An arginine stands out on one helix of the target, a response regulator from Mycobacteriales, placing a positive charge beside a nonpolar stretch of alanine, methionine and isoleucine.

Target sequence: MTLMNEMRDIASIAADMASTDTSVRVRGAIDFLRLEARCDTFLLAYKTPGAKGFNLITSVGYSEPVARYLTSDIQAKPEFTKQFADQTRVWDWDDVPEFYDSYSGAEVLRPEGFTNGFLMVLHDGAGDMVGMCQGNMERPDFTPRNRSTVEAVRPLFTKYVTKLRTRARARLTPREQEILALLRSGLSNAEISDRLYLSPRTVSTHVERVLRKLGVANRVAAAVQATELELLDAGRDAVTPLP

The starting design is a 72-residue minibinder: GISPTLNAILNFFAHVLARRYGRDFEEVRKIVFETFDEHFGDLVDDDDDDDDVNLSVDDYEELLQLVADKLA

Co-folded model of the target and the binder:
Amino acid sequence: MTLMNEMRDIASIAADMASTDTSVRVRGAIDFLRLEARCDTFLLAYKTPGAKGFNLITSVGYSEPVARYLTSDIQAKPEFTKQFADQTRVWDWDDVPEFYDSYSGAEVLRPEGFTNGFLMVLHDGAGDMVGMCQGNMERPDFTPRNRSTVEAVRPLFTKYVTKLRTRARARLTPREQEILALLRSGLSNAEISDRLYLSPRTVSTHVERVLRKLGVANRVAAAVQATELELLDAGRDAVTPLP
Amino acid sequence: GISPTLNAILNFFAHVLARRYGRDFEEVRKIVFETFDEHFGDLVDDDDDDDDVNLSVDDYEELLQLVADKLA
Repeated sequence: MTLMNEMRDIASIAADMASTDTSVRVRGAIDFLRLEARCDTFLLAYKTPGAKGFNLITSVGYSEPVARYLTSDIQAKPEFTKQFADQTRVWDWDDVPEFYDSYSGAEVLRPEGFTNGFLMVLHDGAGDMVGMCQGNMERPDFTPRNRSTVEAVRPLFTKYVTKLRTRARARLTPREQEILALLRSGLSNAEISDRLYLSPRTVSTHVERVLRKLGVANRVAAAVQATELELLDAGRDAVTPLP
Repeated sequence: GISPTLNAILNFFAHVLARRYGRDFEEVRKIVFETFDEHFGDLVDDDDDDDDVNLSVDDYEELLQLVADKLA
């Protein structure tokens, strides 16, 4: 690889992190973490108030079963007690010596080849948990530099997770969810009317309500948001498309 | 100071370049920040909120090259 190509890749990550598009910024920040903190995997999830588990936003490098496990009711597991009791810091396996030989460590993560990992809880300005992110690595060390790298992206992930959680709380009705799914597929109102056996006026009303609830100006923006939110409030699991 | 996002980006550049050229991180970090201020300082003089950085991929690549030339 030439020096120019390597510098171009690094510059691309920087530009993504600085993008005005929040989803592009999050993608850049994930790439930044995997390269700079040397984590082999990463996941990001938001927390629905009152839920036991987490809603997966994205997962990179984890198998589907492991990603599902890591977004389950992990707050109830003893090996995660410290991390959720003190949400102000990044936690790694060296901070939690019992983790390595716990169920999560010994039976779930180490069989995948991981020997360390981090967890960072994300919380809003009122101190309420809005989500979390995790990463794991095959190498055993997680240096103070790696920790600082993860801390540097906390504000960006917090902002993004908060935005997604707020939109999920808008609570589309089942009919509105159907409308949004068809908008995402590119159907016209006439096509939606035919598909759902609704009058054109009824479809137009539903589309308008969906736009208002999502806080977007037009149906193209709604379709884009539907794609980004994949985890709409339909009880879907916490696993999104893996890389 | 500069925005948290820009600070993270410049530290990222410093870490990458220090590792590549076998140089001390704090030495390279100083060079990165000074080079940024010299060549791009006017583009971000008015600190905006927490996350507004408006440099292109080409601008960032140029910064990396300028610092790399100083380290060579």

All structures and binding outcomes here are computed, not measured. Swapped residues always belong to the binder, and the residues they touch belong to the target. Each variant is compared with the working design, the best so far, and its swaps carry forward only if it improves on that design.

Is swapping Val57 to Arg, Tyr60 to Trp and Leu64 to Ser an upgrade or a downgrade? On the binder's third helix, Val57 touches target Arg8, Ala11, Ser12 and Ala15, Tyr60 covers Ala11, Ala14 and Ala15, and Leu64 meets Met7, Ile10 and Ala11. The prediction is a large downgrade, with no reliable bound arrangement. Charge repulsion, crowding and lost nonpolar contact are all plausible causes.

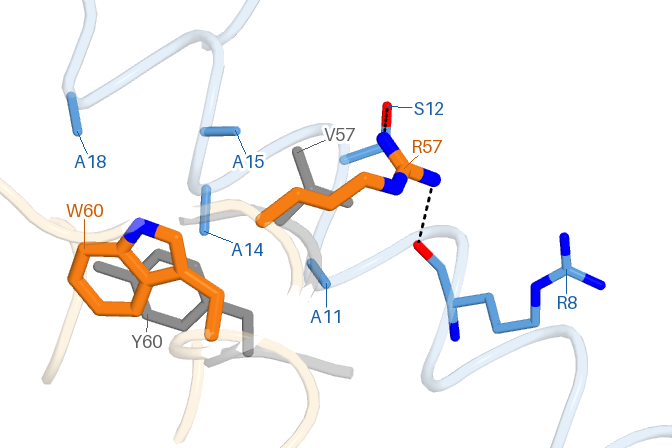
Tyr60 to Trp and Val57 to Arg near target Arg8, Ala11 and Ala15, with old side chains gray, new ones orange and target residues blue. Only one of the repeated predictions is pictured each time, with dashes for its possible hydrogen bonds; only those that persist from model to model count as bonds in the text.

Binder Glu61 lies against target Arg8 and forms a salt bridge with it. What does Glu61 to Asn do to binding? It impairs predicted binding, and the binder's placement becomes uncertain. Asparagine is shorter and neutral, so losing the charge pair is the likely cause.

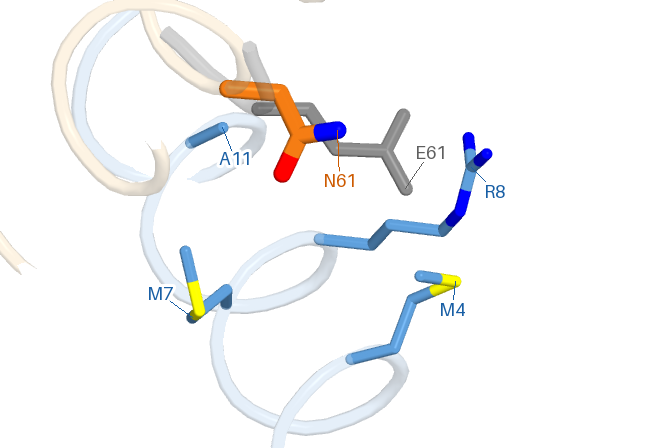
Glu61 to Asn beside target Met4, Met7, Arg8 and Ala11.

Would I regret ordering Phe12 to Tyr, where the first-helix ring nestles among target Ile10, Ile13, Phe32 and Glu36? Probably; modelled binding gets worse. Tyrosine keeps the same neighbors, so the contacts do not explain the loss. Its hydroxyl may be costly to bury in such nonpolar surroundings.

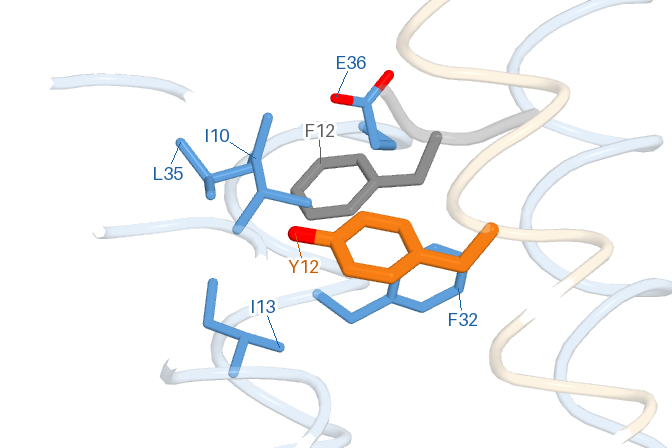
Phe12 to Tyr among target Ile10, Ile13, Phe32, Leu35 and Glu36.

Is the variant with Arg20 to Lys, Asp58 to Arg and Leu64 to Phe an upgrade or a downgrade? Arg20 touches target Leu3 and pairs with Glu6, Asp58 pairs with Arg8, and Leu64 rests on Met7, Ile10 and Ala11. It is a steep predicted downgrade, leaving no trustworthy pose. Reversing a charge beside target Arg8 is a natural suspect, though the other swaps may contribute.

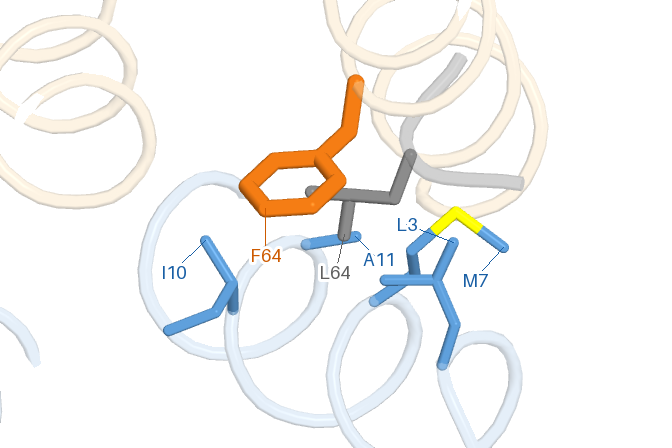
Leu64 to Phe near target Leu3, Met7, Ile10 and Ala11.

What does Val16 to Tyr do to binding, given that this first-helix valine touches only target Ile10? It enhances predicted binding and joins the working design. Tyrosine keeps Ile10, reaches target Met7 and Glu6, and hydrogen bonds to Glu6. The gain probably comes from a ring that covers more surface while delivering its hydroxyl to an acid.

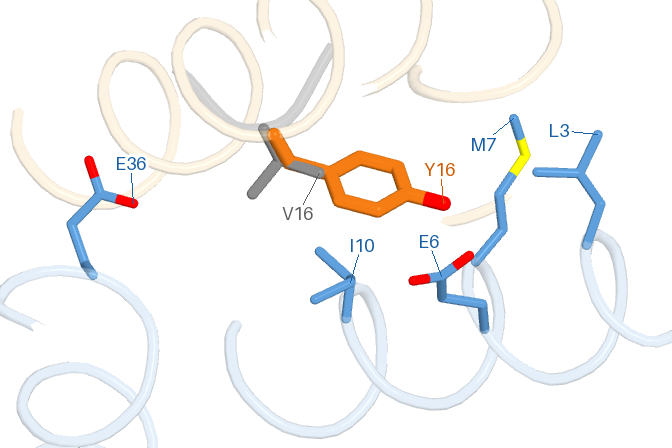
Val16 to Tyr with target Glu6, Met7 and Ile10.

Would I regret ordering Phe25 to Asp with Val57 to Asn? Phe25, on the second helix, has no lasting target contact, while Val57 sits against target Arg8, Ala11, Ser12 and Ala15. Very probably; computed binding gets much worse. Asp25 only grazes target Arg145, and Asn57 merely skims Ala11, Ser12 and Ala15. Binder Arg19 gains a salt bridge to target Glu36, but binder Tyr16 loses Met7 and Asp58 loses its bridge to Arg8. Looser packing may be responsible, or removing Phe25 may unsettle the binder's own fold.

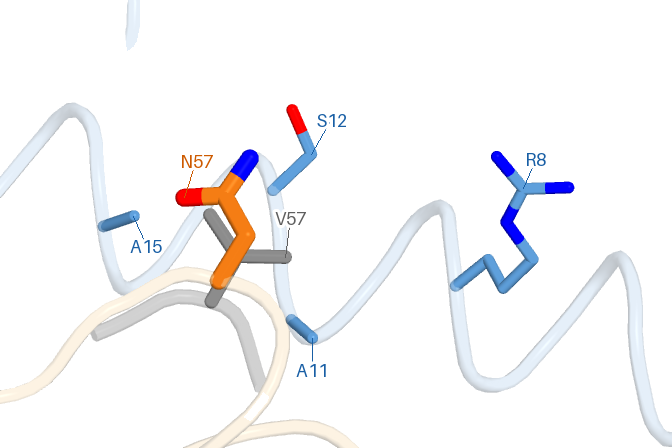
Val57 to Asn facing target Arg8, Ala11, Ser12 and Ala15.

Do Thr5 to Ile, Val57 to Glu and Tyr60 to Phe make an upgrade or a downgrade? Thr5 touches target Met17, Val57 meets Arg8, Ala11, Ser12 and Ala15, and Tyr60 covers Ala11, Ala14 and Ala15. They make a predicted upgrade, and all three are kept. Ile5 adds target Leu156, Phe60 adds Ala18, and Glu57 rests on Ala11 and Ser12. Broader nonpolar contact is a reasonable explanation, although no single swap can claim the credit.

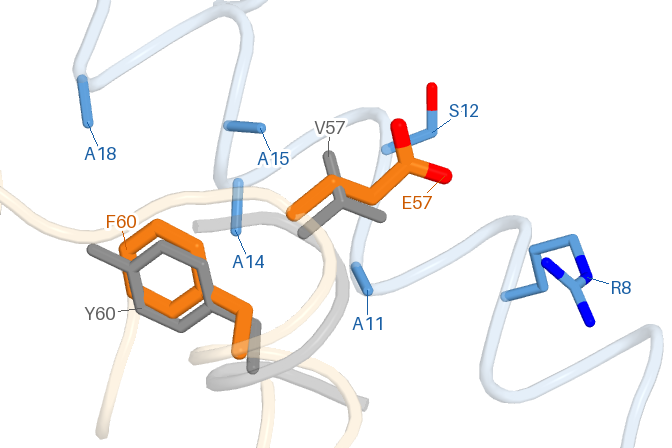
Val57 to Glu and Tyr60 to Phe along target Arg8, Ala11, Ser12, Ala15 and Ala18.

How do Tyr16 to Lys, Tyr21 to Val and Ala68 to Trp affect binding? Tyr16 hydrogen bonds to target Glu6 and touches Met7 and Ile10, Tyr21 brushes Leu3 and Met7, and Ala68 just reaches Met7. They leave predicted binding about unchanged. Lys16 retains only Ile10, Val21 has no stable contact, and Trp68 settles on target Leu3. That new contact may offset the losses.

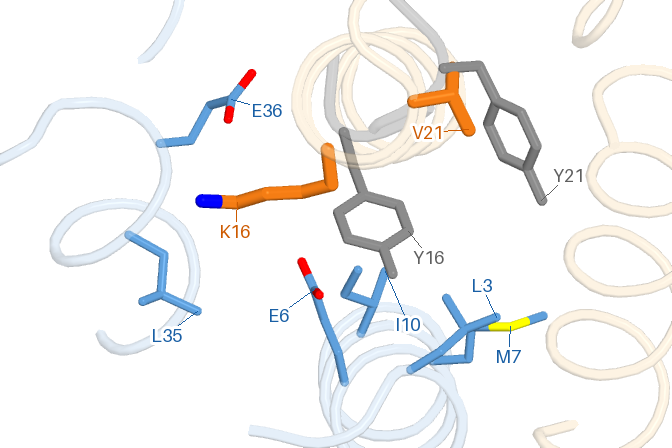
Tyr16 to Lys and Tyr21 to Val near target Leu3, Glu6, Met7 and Ile10.

Would I regret ordering His15 to Arg with Val53 to Ile? His15 hydrogen bonds to target Glu36 and Arg145, and Val53, in a loop, touches Ala18. No, modelled binding improves, and both swaps enter the working design. Arg15 forms a salt bridge with Glu36 while lying against the similarly charged Arg145, and Ile53 stays on Ala18. The bridge may outweigh the repulsion, and the larger isoleucine may also help.

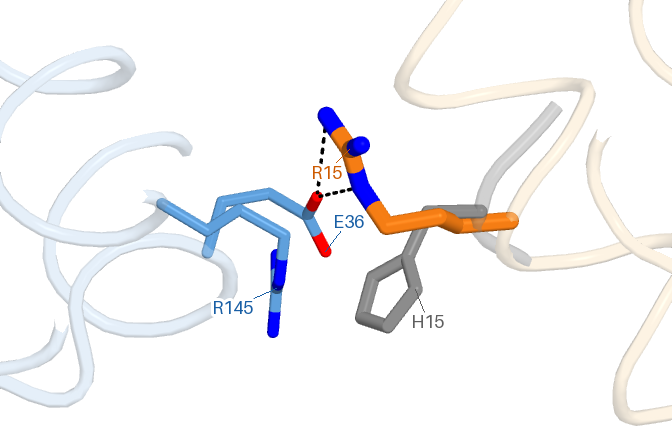
His15 to Arg beside target Glu36 and Arg145.

Binder Pro4 makes only glancing contact with target Ala152. Is Pro4 to Arg an upgrade or a downgrade? Neither; the prediction is a sideways move. Arg4 brushes target Ala152 and Pro155, apparently too lightly to matter.

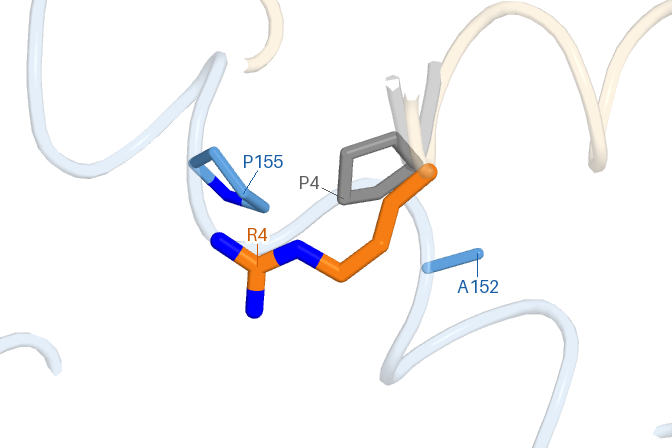
Pro4 to Arg near target Ala152 and Pro155.

What does Asp45 to Ser do, at a loop position with no persistent target contact? It leaves computed binding essentially unchanged. Serine finds no partner either, which probably explains why the lost charge matters so little.

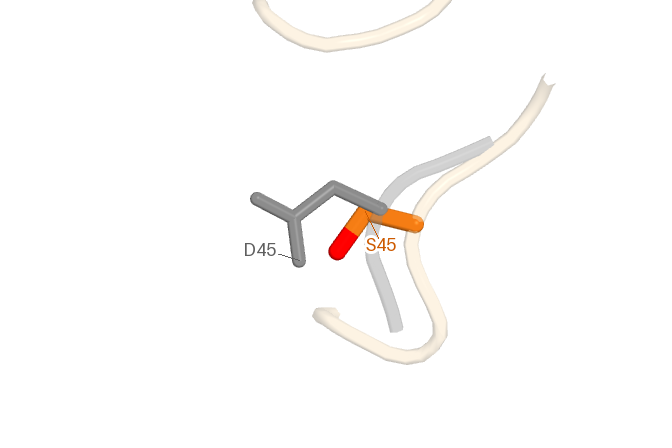
Asp45 to Ser, with no target residue close enough to draw.

Would I regret ordering Phe60 to Arg with Gln65 to Phe? Phe60 spans target Ala11, Ala14, Ala15 and Ala18, while Gln65 grazes Met7. Very probably; predicted binding falls sharply, and no dependable complex emerges. Alanines offer nothing to balance a buried charge, so Arg60 is the likelier cause, though it is not tested alone.

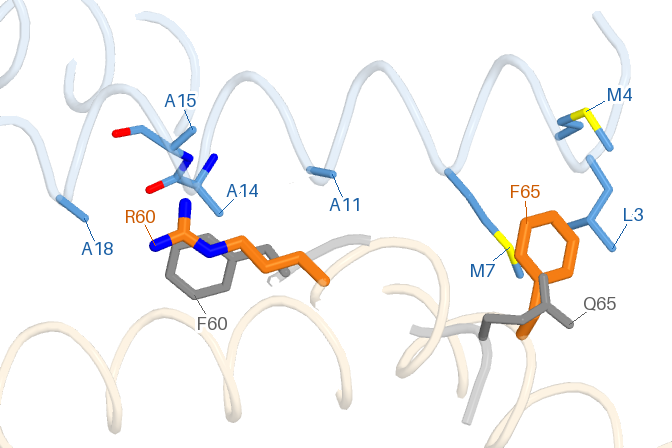
Phe60 to Arg and Gln65 to Phe with target Met7, Ala11, Ala14, Ala15 and Ala18.

Is combining Pro4 to Asp, Asn7 to Lys and Arg15 to Gln an upgrade or a downgrade? Pro4 brushes target Ala152, Asn7 has no regular partner, and Arg15 pairs with Glu36 beside Arg145. It is a predicted downgrade. Asp4 and Lys7 make no lasting contact, and Gln15 touches Glu36 and Arg145 without a salt bridge. Binder Glu57 also loses a bridge it now makes to target Arg8 in the working design. These lost charge pairs seem to outweigh binder Arg20 pairing with target Glu6 and binder Phe25 reaching Arg145.

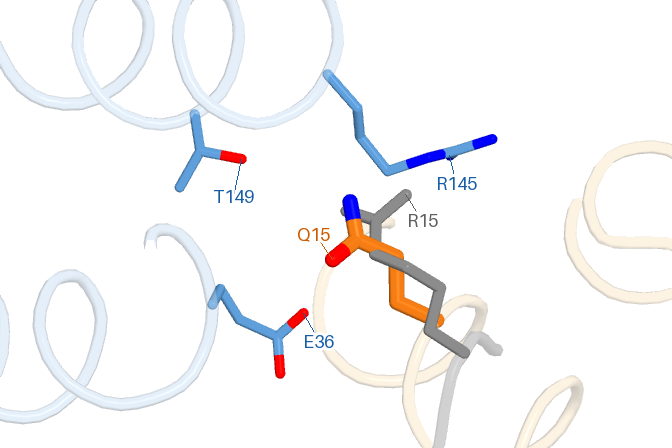
Arg15 to Gln near target Glu36, Arg145 and Thr149.

What do Asp42 to Pro and Glu62 to Ala do to binding, when neither original residue steadily touches the target? They leave modelled binding much the same. Both replacements also stay clear of the interface, and even proline, often disruptive in a helix, appears tolerated here.

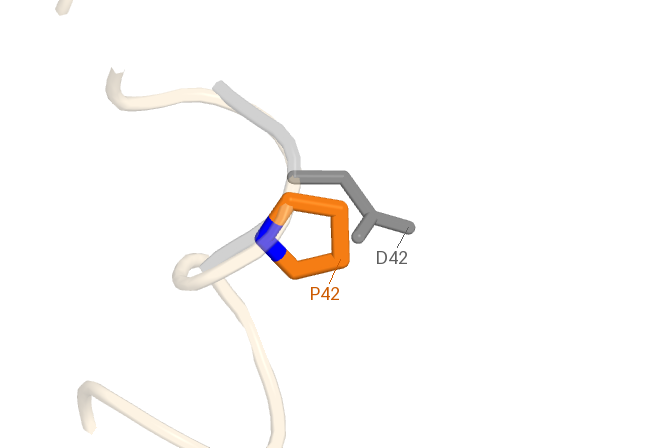
Asp42 to Pro, with no target residue within drawing range.

Would I regret ordering Glu57 to Trp, Glu61 to Asp and Leu64 to Ser? Both glutamates form salt bridges with target Arg8, and Leu64 lies on Met7, Ile10 and Ala11. Very probably; expected binding is far worse, and the binder cannot be placed with confidence. Removing one acid, shortening another and giving up a nonpolar side chain could each loosen the third helix's hold.

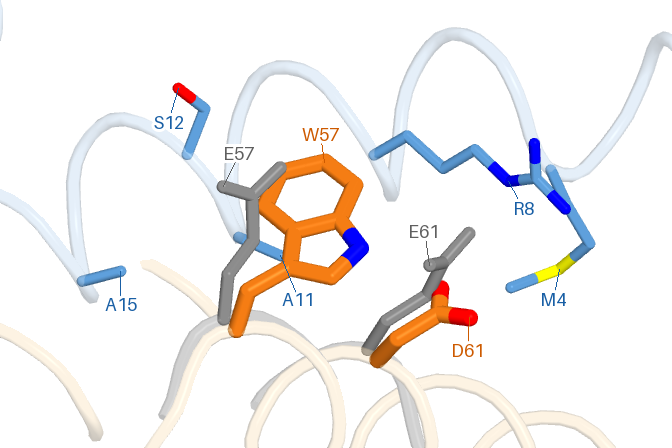
Glu57 to Trp and Glu61 to Asp around target Arg8, Ala11 and Ser12.

Are Arg15 to Gln, Tyr16 to Val and Ile53 to Val together an upgrade or a downgrade? Arg15 pairs with target Glu36, Tyr16 engages Glu6, Met7 and Ile10, and Ile53 touches Ala18. They are a large computed downgrade. Gln15 lacks the salt bridge, Val16 lacks the hydrogen bond and the Met7 contact, and Val53 keeps Ala18. Binder Phe25 and Gln65 gain contact with target Arg145 and Met7 respectively, but binder Glu57 and Glu61 both lose their bridges to Arg8. The polar losses probably add up.

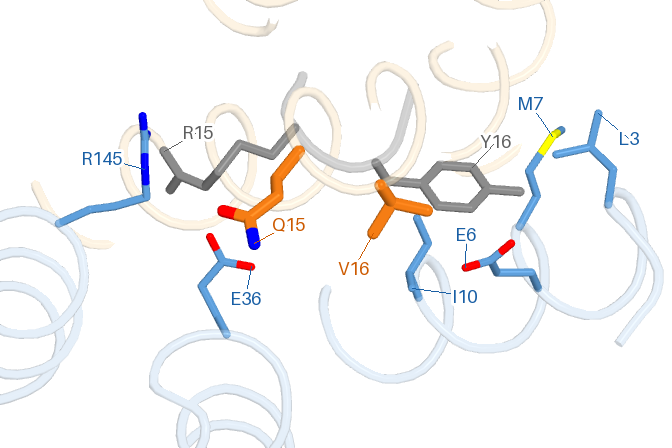
Tyr16 to Val and Arg15 to Gln with target Glu6, Met7, Ile10, Glu36 and Arg145.

What does Glu62 to Ala do by itself, at a third-helix position with no consistent target partner? It leaves predicted binding about where it was. Alanine has no partner either, suggesting that this acid contributes little to the interface.

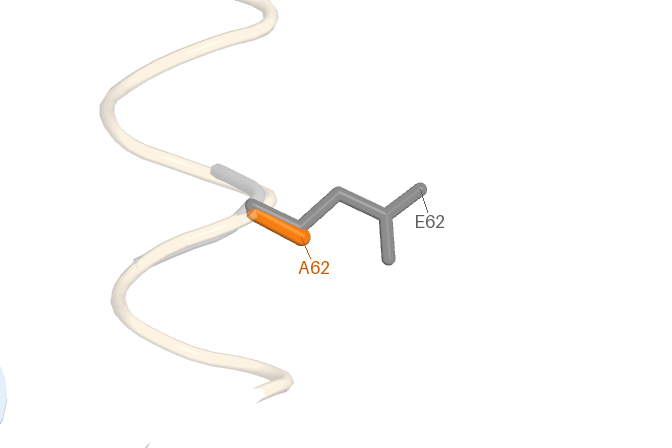
Glu62 to Ala, with no target residue near enough to show.

Would I regret ordering Arg15 to Trp, Tyr16 to Ser and Asp51 to Trp? Arg15 pairs with target Glu36, Tyr16 engages Glu6, Met7 and Ile10, and the loop's Asp51 bridges Arg25 and Lys159. Very probably; modelled binding gets much worse. Trp15 leans on target Arg145, Ser16 scarcely reaches Ile10 and Glu36, and Trp51 only skims Met17, Ala18, Arg25 and Lys159. Binder Arg20 gains a bridge to target Glu6, while binder Glu57 loses its bridge to Arg8. Lost charge pairs and the missing tyrosine ring likely share the blame.

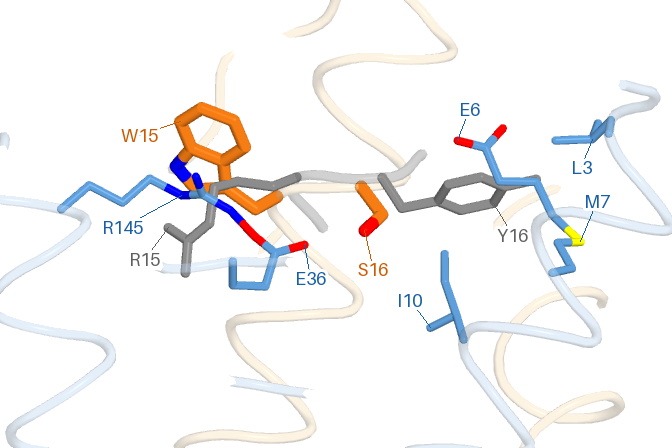
Tyr16 to Ser and Arg15 to Trp near target Glu6, Ile10, Glu36 and Arg145.

The best design overall carries Thr5 to Ile, His15 to Arg, Val16 to Tyr, Val53 to Ile, Val57 to Glu and Tyr60 to Phe. It is predicted to bind far better than the starting design, and its interface is modelled with confidence.

Final sequence: GISPILNAILNFFARYLARRYGRDFEEVRKIVFETFDEHFGDLVDDDDDDDDINLSEDDFEELLQLVADKLA

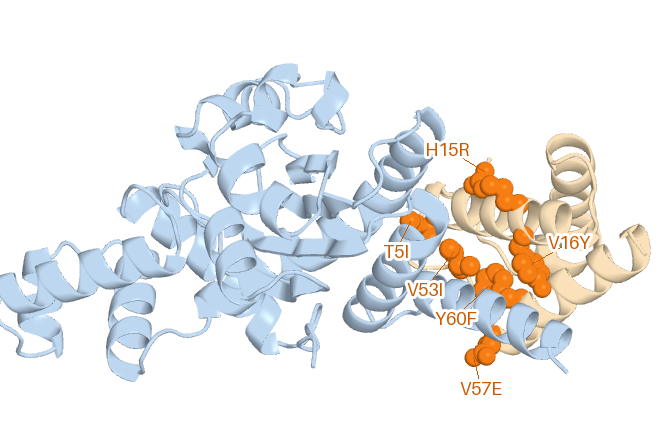
The final complex, with the target pale blue, the binder pale orange and side chains that differ from the start as orange spheres.

The predictions favor a binder with a nonpolar center. Its Phe60 covers target Ala11, Ala14, Ala15 and Ala18, with binder Ile53 on Ala18 and Leu64 on Met7, Ile10 and Ala11. The binder's Ile5, Ile9, Phe12 and Phe13 extend that surface across target Ile10, Met17, Phe32 and Leu156. Single swaps favor phenylalanine over tyrosine at binder position 12, and tyrosine over valine at position 16, where the hydroxyl finds target Glu6.

Around that center, the predictions favor complementary charges: acids at binder positions 57, 58 and 61 for target Arg8, arginine at 15 for target Glu36, and aspartate at 51 for target Arg25 and Lys159. Of these, only position 61 is tested alone. Swaps away from the interface make little computed difference. The variants to avoid, on these predictions, are those that strip away the charge partners or put charged or small polar side chains at binder positions 60 and 64.